Researcher: What surface of the target does the binder cover?

Modeller: The target is a bacterial winged helix-turn-helix transcriptional regulator, and the minibinder covers a mostly helical face where hydrophobic side chains lie among charged ones. The structures and binding outcomes here are all computed, not measured.

Researcher: The target sequence is MSNIFLLPMKIRHLDSLFEKKVNEYLTKEVGITASQFMILFGVFKCDGLSQKTIASHLKITESAVSRQIENMVKVGYLERQVNPDNRREHILGLTTKGRKVFIEAEESLLEMEEKFFAILSKEETKQFRNILNKLLQQ

The starting binder, our first template, is DDEDELEDVAEGAELAANGQASFRGQAFLYIRIKRRYKEAKASGKNTELAEELKALLPRVDPAILRLLRSNS

With Asp8→Asn in helix 1 and Asn71→Arg in the tail, is the binder predicted to hold the target more tightly?

Modeller: No, predicted binding is essentially unchanged. Asn8 rests against the target's Arg129 as aspartate does. Arg71 still touches the target's His57 but loses the hydrogen bond to it, which seems to matter little.

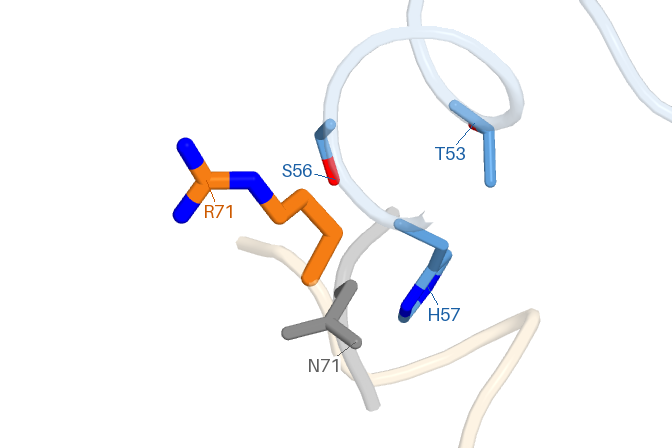
Asn71→Arg near the target's Thr53, Ser56 and His57, with the old side chain gray, the new one orange and target residues blue. In every panel, a dashed line is a polar contact in that particular model; the text counts only contacts that most of the models share.

Researcher: Do Pro58→Gly, Asp61→Ser and Leu67→Val, all in helix 3, improve predicted binding?

Modeller: Yes, and this design becomes the template. Position 58 stays clear of the target. Ser61 hydrogen-bonds to the target's Lys45, replacing a salt bridge, and Val67 keeps contact with its His57 but loses a backbone hydrogen bond. The binder's Arg32 and Arg69 newly reach the target's Leu110 and Cys46, respectively. The binder may settle differently, but no single mutation can take the credit.

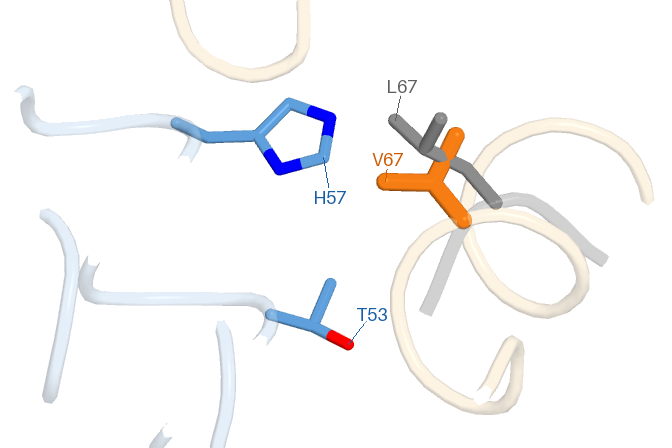
Leu67→Val beside the target's Thr53 and His57.

Researcher: Explain how Phe28→Met in helix 2 and Glu48→Ala in helix 3 change binding.

Modeller: They leave predicted binding as is. Phe28 lies against the target's Phe18, Val22, Leu109 and Met112, whereas the slimmer methionine touches Leu109 and Glu113, so the ring appears dispensable. Position 48 is off the interface.

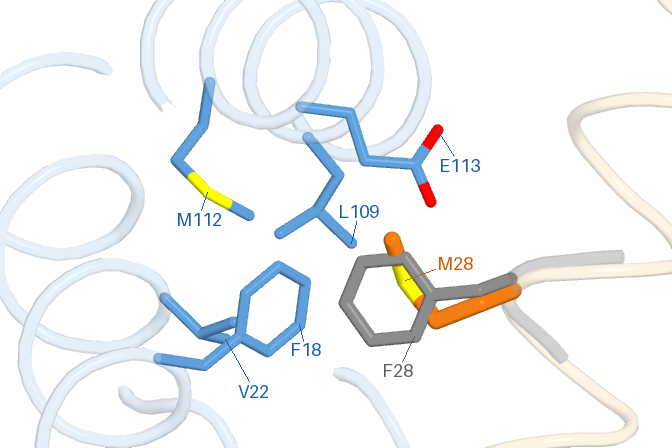
Phe28→Met with the target's Phe18, Val22, Leu109, Met112 and Glu113.

Researcher: Is a design with Phe23→His, Lys34→Glu and Arg35→Phe, all in helix 2, expected to bind more tightly?

Modeller: No, predicted binding is far weaker, and the model cannot place the binder reliably. In the template, Phe23 nestles among the target's Met38, Phe41, Ile54 and His57, while Lys34 and Arg35 form salt bridges with its Glu106 and Glu107. Histidine is more polar, glutamate would face a like charge, and phenylalanine cannot form a salt bridge. Any of these could contribute.

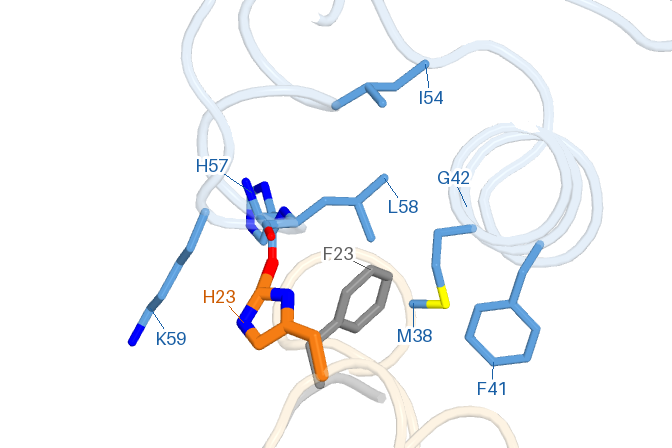
Phe23→His among the target's Met38, Phe41, Ile54, His57 and Leu58.

Researcher: Does Gln26→Met in helix 2 improve binding?

Modeller: Yes, the model predicts so, and Met26 joins the template. Neither side chain has a lasting contact with the target, so the contacts don't explain the gain. Methionine might steady the binder's own fold.

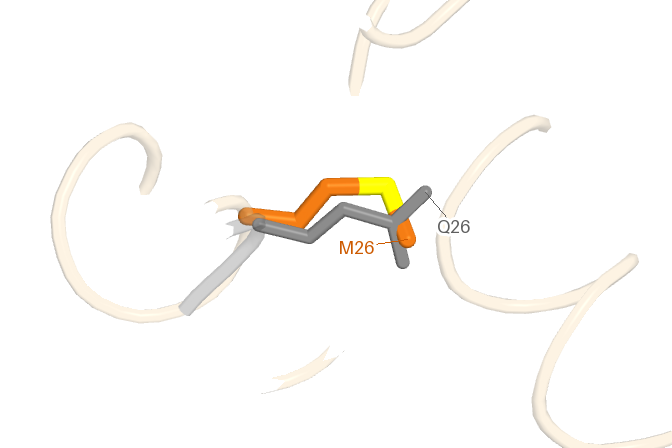
Gln26→Met, with no target residue near enough to draw.

Researcher: How does binding change with Val9→Leu in helix 1 together with Phe28→Met?

Modeller: The pair boosts predicted binding, and both enter the template. Met28 again trades the ring's contacts for the target's Leu109 and Glu113, and position 9 stays off the interface. Since Met28 brings no gain alongside Ala48, the benefit may come from leucine, which favors helices more than valine, or from the combination. Neither is isolated.

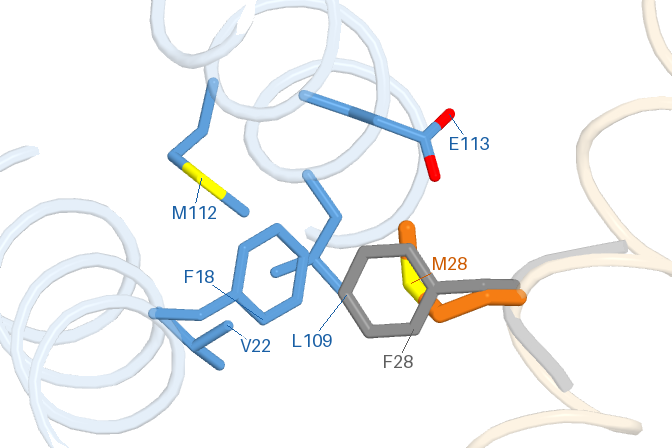
Phe28→Met near the target's Phe18, Val22, Leu109, Met112 and Glu113.

Researcher: Does the Ser72→Asn variant bind more tightly than the template?

Modeller: No, computed binding is essentially unchanged. This is the binder's last residue, and neither polar side chain stays in touch with the target.

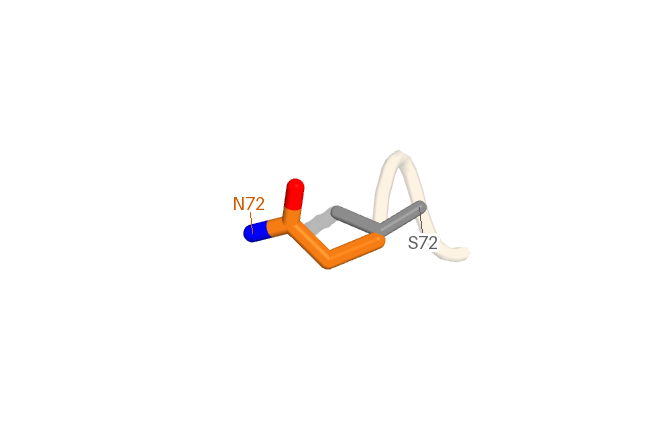
Ser72→Asn, with no target residue within drawing range.

Researcher: Do Asp2→Tyr and Glu11→Asp in helix 1 improve binding?

Modeller: No, the prediction is roughly neutral. Position 2 remains away from the target. Glu11 hydrogen-bonds to the target's Asn133, and the shorter aspartate loses that bond, which suggests it contributes little.

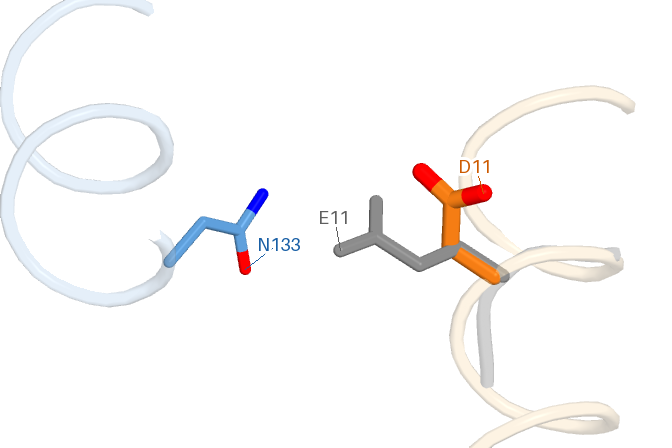
Glu11→Asp and the target's Asn133.

Researcher: What do Asp8→Asn, Phe23→His and Ala27→Arg do to binding?

Modeller: They erode predicted binding severely. Asn8 loses a salt bridge to the target's Arg129. Phe23 contacts the target's Met38, Phe41, His57 and Leu58, but histidine only grazes Met38 and His57. Arg27, in helix 2, puts a long, charged side chain against Met38 and Phe41, where alanine fits closely. The binder's Ile31 also loses the target's Phe41. Asn8 is tolerated in an earlier design, so I suspect the two mutations on this hydrophobic patch.

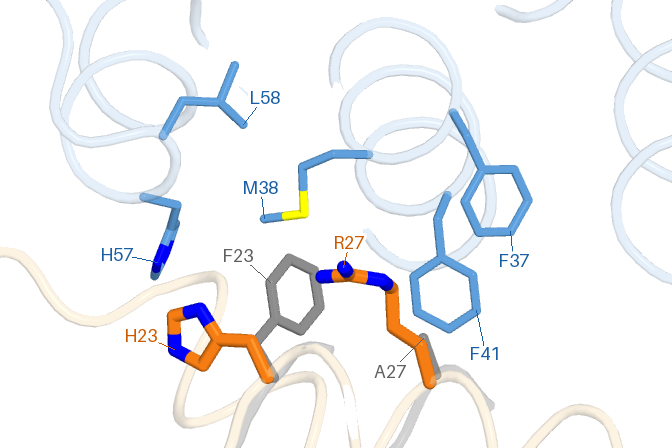
Phe23→His and Ala27→Arg by the target's Phe37, Met38, Phe41, His57 and Leu58.

Researcher: Is binding tighter with Arg24→His and Arg32→Tyr in helix 2, plus Leu68→Gln in helix 3?

Modeller: No, it is predicted to be much weaker. His24 keeps the target's Met38 but loses Leu58 and a salt bridge to Glu19. Tyr32 keeps the target's Leu110 but loses salt bridges to Glu113 and Glu114. Leu68 lies against the target's Gly42, Cys46 and Ile54, with a backbone hydrogen bond to Ser50, whereas polar glutamine touches only Leu49. Charge pairing and hydrophobic packing both suffer, so the cause may be shared.

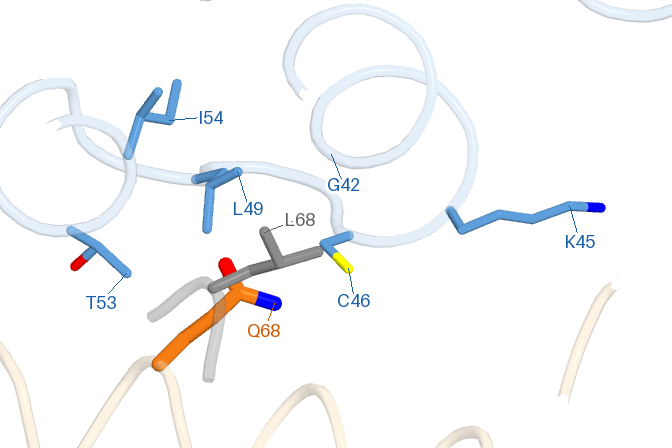
Leu68→Gln among the target's Gly42, Cys46, Leu49 and Ile54.

Researcher: Do Glu11→Asn, Ile31→Trp in helix 2 and Leu65→Trp in helix 3 improve binding?

Modeller: No, they make predicted binding far worse. Asn11 only brushes the target's Asn133, and Trp65 touches its Cys46 as leucine does. Ile31 fits among the target's Phe37, Phe41, Glu106, Leu109 and Leu110, but tryptophan keeps only Glu106 and Leu110. The binder's Arg32 and Lys34 also each lose a salt bridge. Bulk at 31 may wedge the helix away, though Trp65 could contribute.

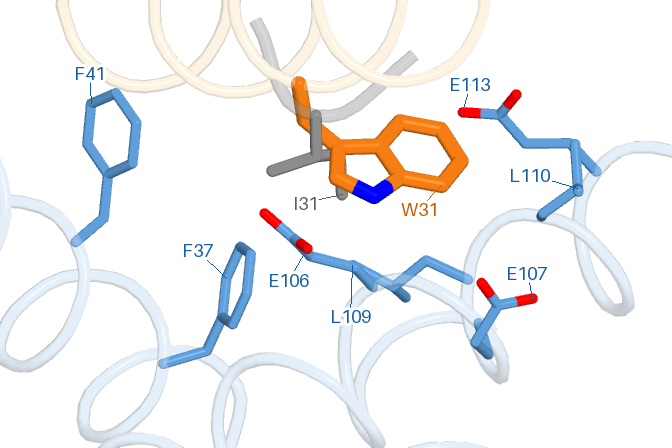
Ile31→Trp with the target's Phe37, Phe41, Glu106, Leu109 and Leu110.

Researcher: Briefly, how does Met28→Leu change binding?

Modeller: It leaves modelled binding as is. Leucine keeps the target's Leu109 and exchanges Glu113 for Phe18. This site seems to accept several hydrophobic shapes.

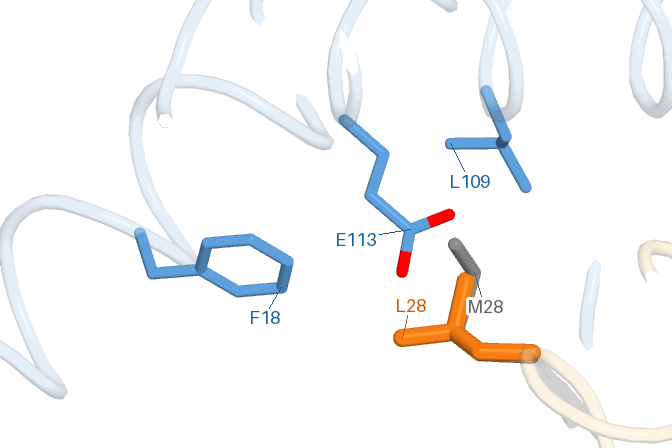
Met28→Leu beside the target's Phe18, Leu109 and Glu113.

Researcher: Does the Arg32→Leu variant bind more tightly?

Modeller: No, predicted binding is essentially unchanged. Leucine preserves the contact with the target's Leu110 and gives up the salt bridges to Glu113 and Glu114. Those bridges appear expendable, so their loss alone is unlikely to explain the drop in the design containing Tyr32.

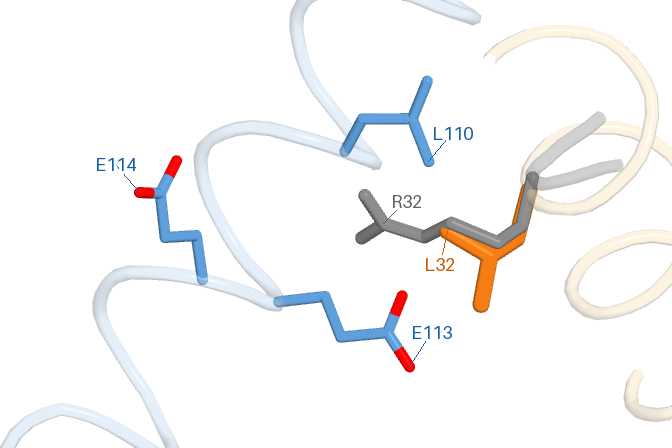
Arg32→Leu near the target's Leu110, Glu113 and Glu114.

Researcher: Does the reversion Ser61→Asp improve binding?

Modeller: No, it's roughly neutral in the model. A salt bridge to the target's Lys45 replaces the hydrogen bond. Either polar partner seems adequate, which suggests the earlier helix 3 gain does not depend on serine.

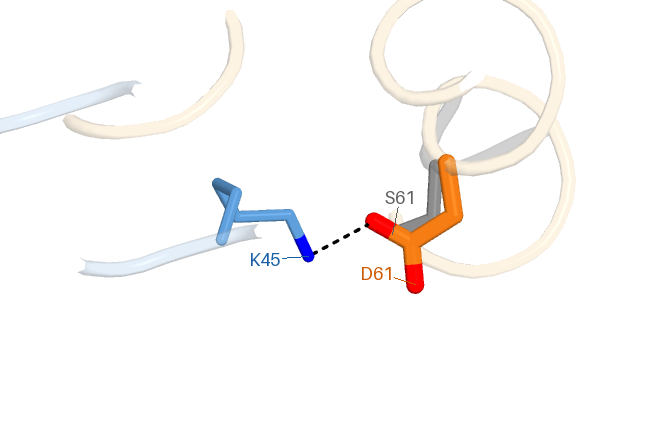
Ser61→Asp and the target's Lys45.

Researcher: Explain the effect of Glu11→Gln, Tyr30→Arg in helix 2 and Val67→Ala.

Modeller: They erode predicted binding. Gln11 retains the hydrogen bond to the target's Asn133. Arg30, like tyrosine, lies along the target's Phe41, Phe44 and Lys45, and it adds a salt bridge to Glu106, but a hydrogen bond to Lys45 gives way to two neighboring positive charges. Ala67 swaps packing against the target's His57 for a backbone hydrogen bond, and the binder's Phe23 and Ile31 lose hydrophobic contacts. Repulsion and looser packing may both play a part.

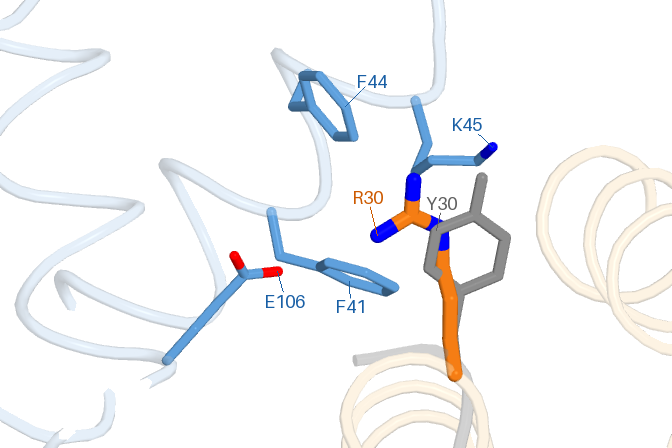
Tyr30→Arg with the target's Phe41, Phe44, Lys45 and Glu106.

Researcher: Is binding tighter with Asp1→Pro and Ser70→Thr, near opposite ends of the binder?

Modeller: No, it is expected to stay about the same. Proline drops a faint contact with the target's Lys122. Ser70 skims the target's Ser50 and Thr53, and threonine skims only Ser50. The binder's Arg32 gains packing against the target's Glu114, to no evident effect.

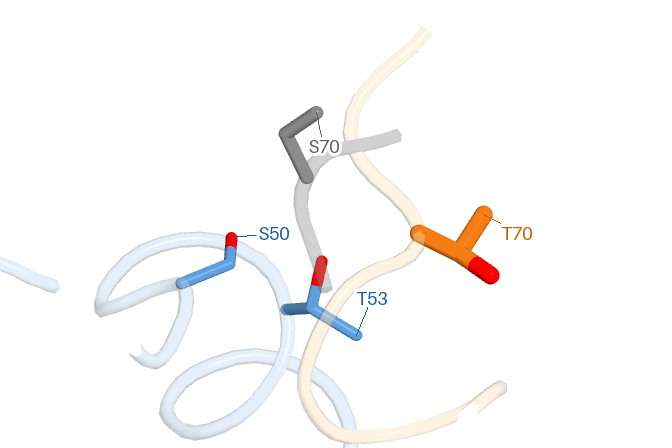
Ser70→Thr near the target's Ser50 and Thr53.

Researcher: Do Phe23→Trp, Lys34→Arg and Arg69→Met in the tail improve binding?

Modeller: No, they make predicted binding much worse. Trp23 keeps phenylalanine's partners and adds the target's Ile54. Arg34 retains the salt bridge to the target's Glu106, and Met69 rests on its Cys46 where arginine only brushes Ser50 and Thr53. These contacts don't explain the drop. However, the binder's Tyr30 loses its hydrogen bond to the target's Lys45, and Ile31 loses Phe41, so the larger ring may displace helix 2.

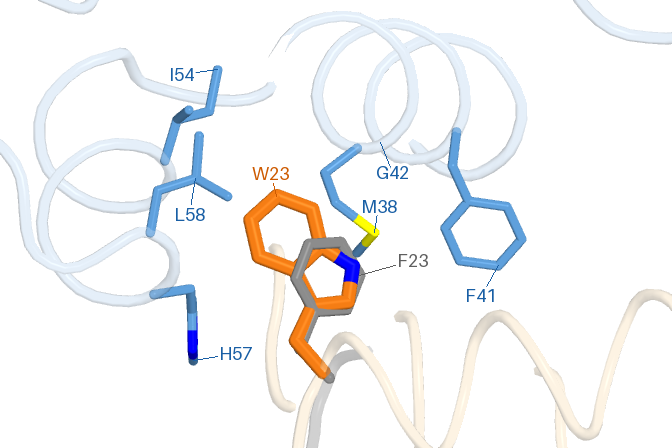
Phe23→Trp among the target's Met38, Phe41, Ile54, His57 and Leu58.

Researcher: How do Asp8→Glu and Ile31→Val change binding?

Modeller: They leave predicted binding as is. Glu8 touches the target's Arg129 without the salt bridge. Val31 keeps the target's Glu106 and Leu110 and loses Phe37, Phe41 and Leu109. Trp31 loses the same contacts, so any harm from tryptophan more likely comes from its bulk.

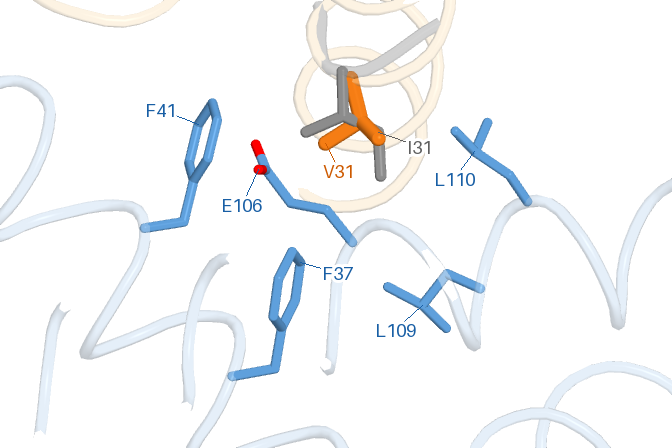
Ile31→Val with the target's Phe37, Phe41, Glu106, Leu109 and Leu110.

Researcher: Which design is best overall?

Modeller: The template carrying Val9→Leu, Gln26→Met, Phe28→Met, Pro58→Gly, Asp61→Ser and Leu67→Val. It is predicted to bind far better than the start, with a confidently modelled interface. Its sequence is DDEDELEDLAEGAELAANGQASFRGMAMLYIRIKRRYKEAKASGKNTELAEELKALLGRVSPAILRVLRSNS

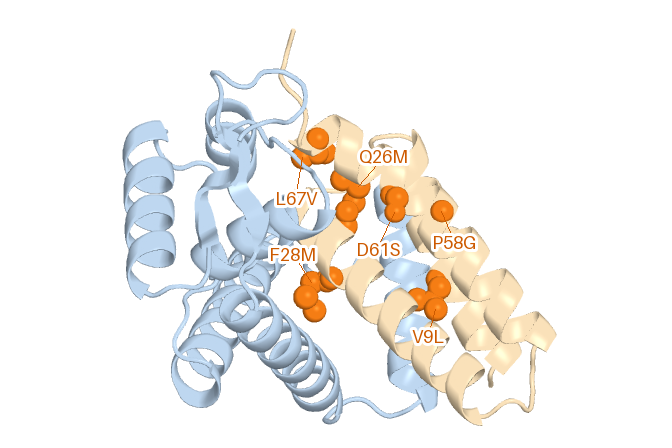
The whole final complex, with the target pale blue, the binder pale orange and side chains that differ from the start as orange spheres.

Researcher: What does this target want from a binder?

Modeller: The predictions favor close hydrophobic packing around the target's Met38 and Phe41. On binder helix 2, that means phenylalanine at 23, a small residue at 27, tyrosine at 30 by the target's Lys45, and isoleucine or valine at 31. Helix 3 adds Ile64 against the target's Phe41, Val67 against His57, and Leu68 against Cys46 and Ile54. The binder's Arg24, Lys34 and Arg35 suit the target's surrounding glutamates.

Binder position 28 accepts methionine or leucine, 32 arginine or leucine, and 61 serine or aspartate, while the chain ends and the polar contacts of helix 1 seem forgiving. Met26 is favored without touching the target.

The predictions disfavor designs with histidine or tryptophan at 23, arginine at 27 or 30, tryptophan at 31, glutamine at 68, or the basic residues at 24, 34 and 35 replaced by uncharged or acidic ones. Each appears only alongside other mutations, so its individual cost remains an inference.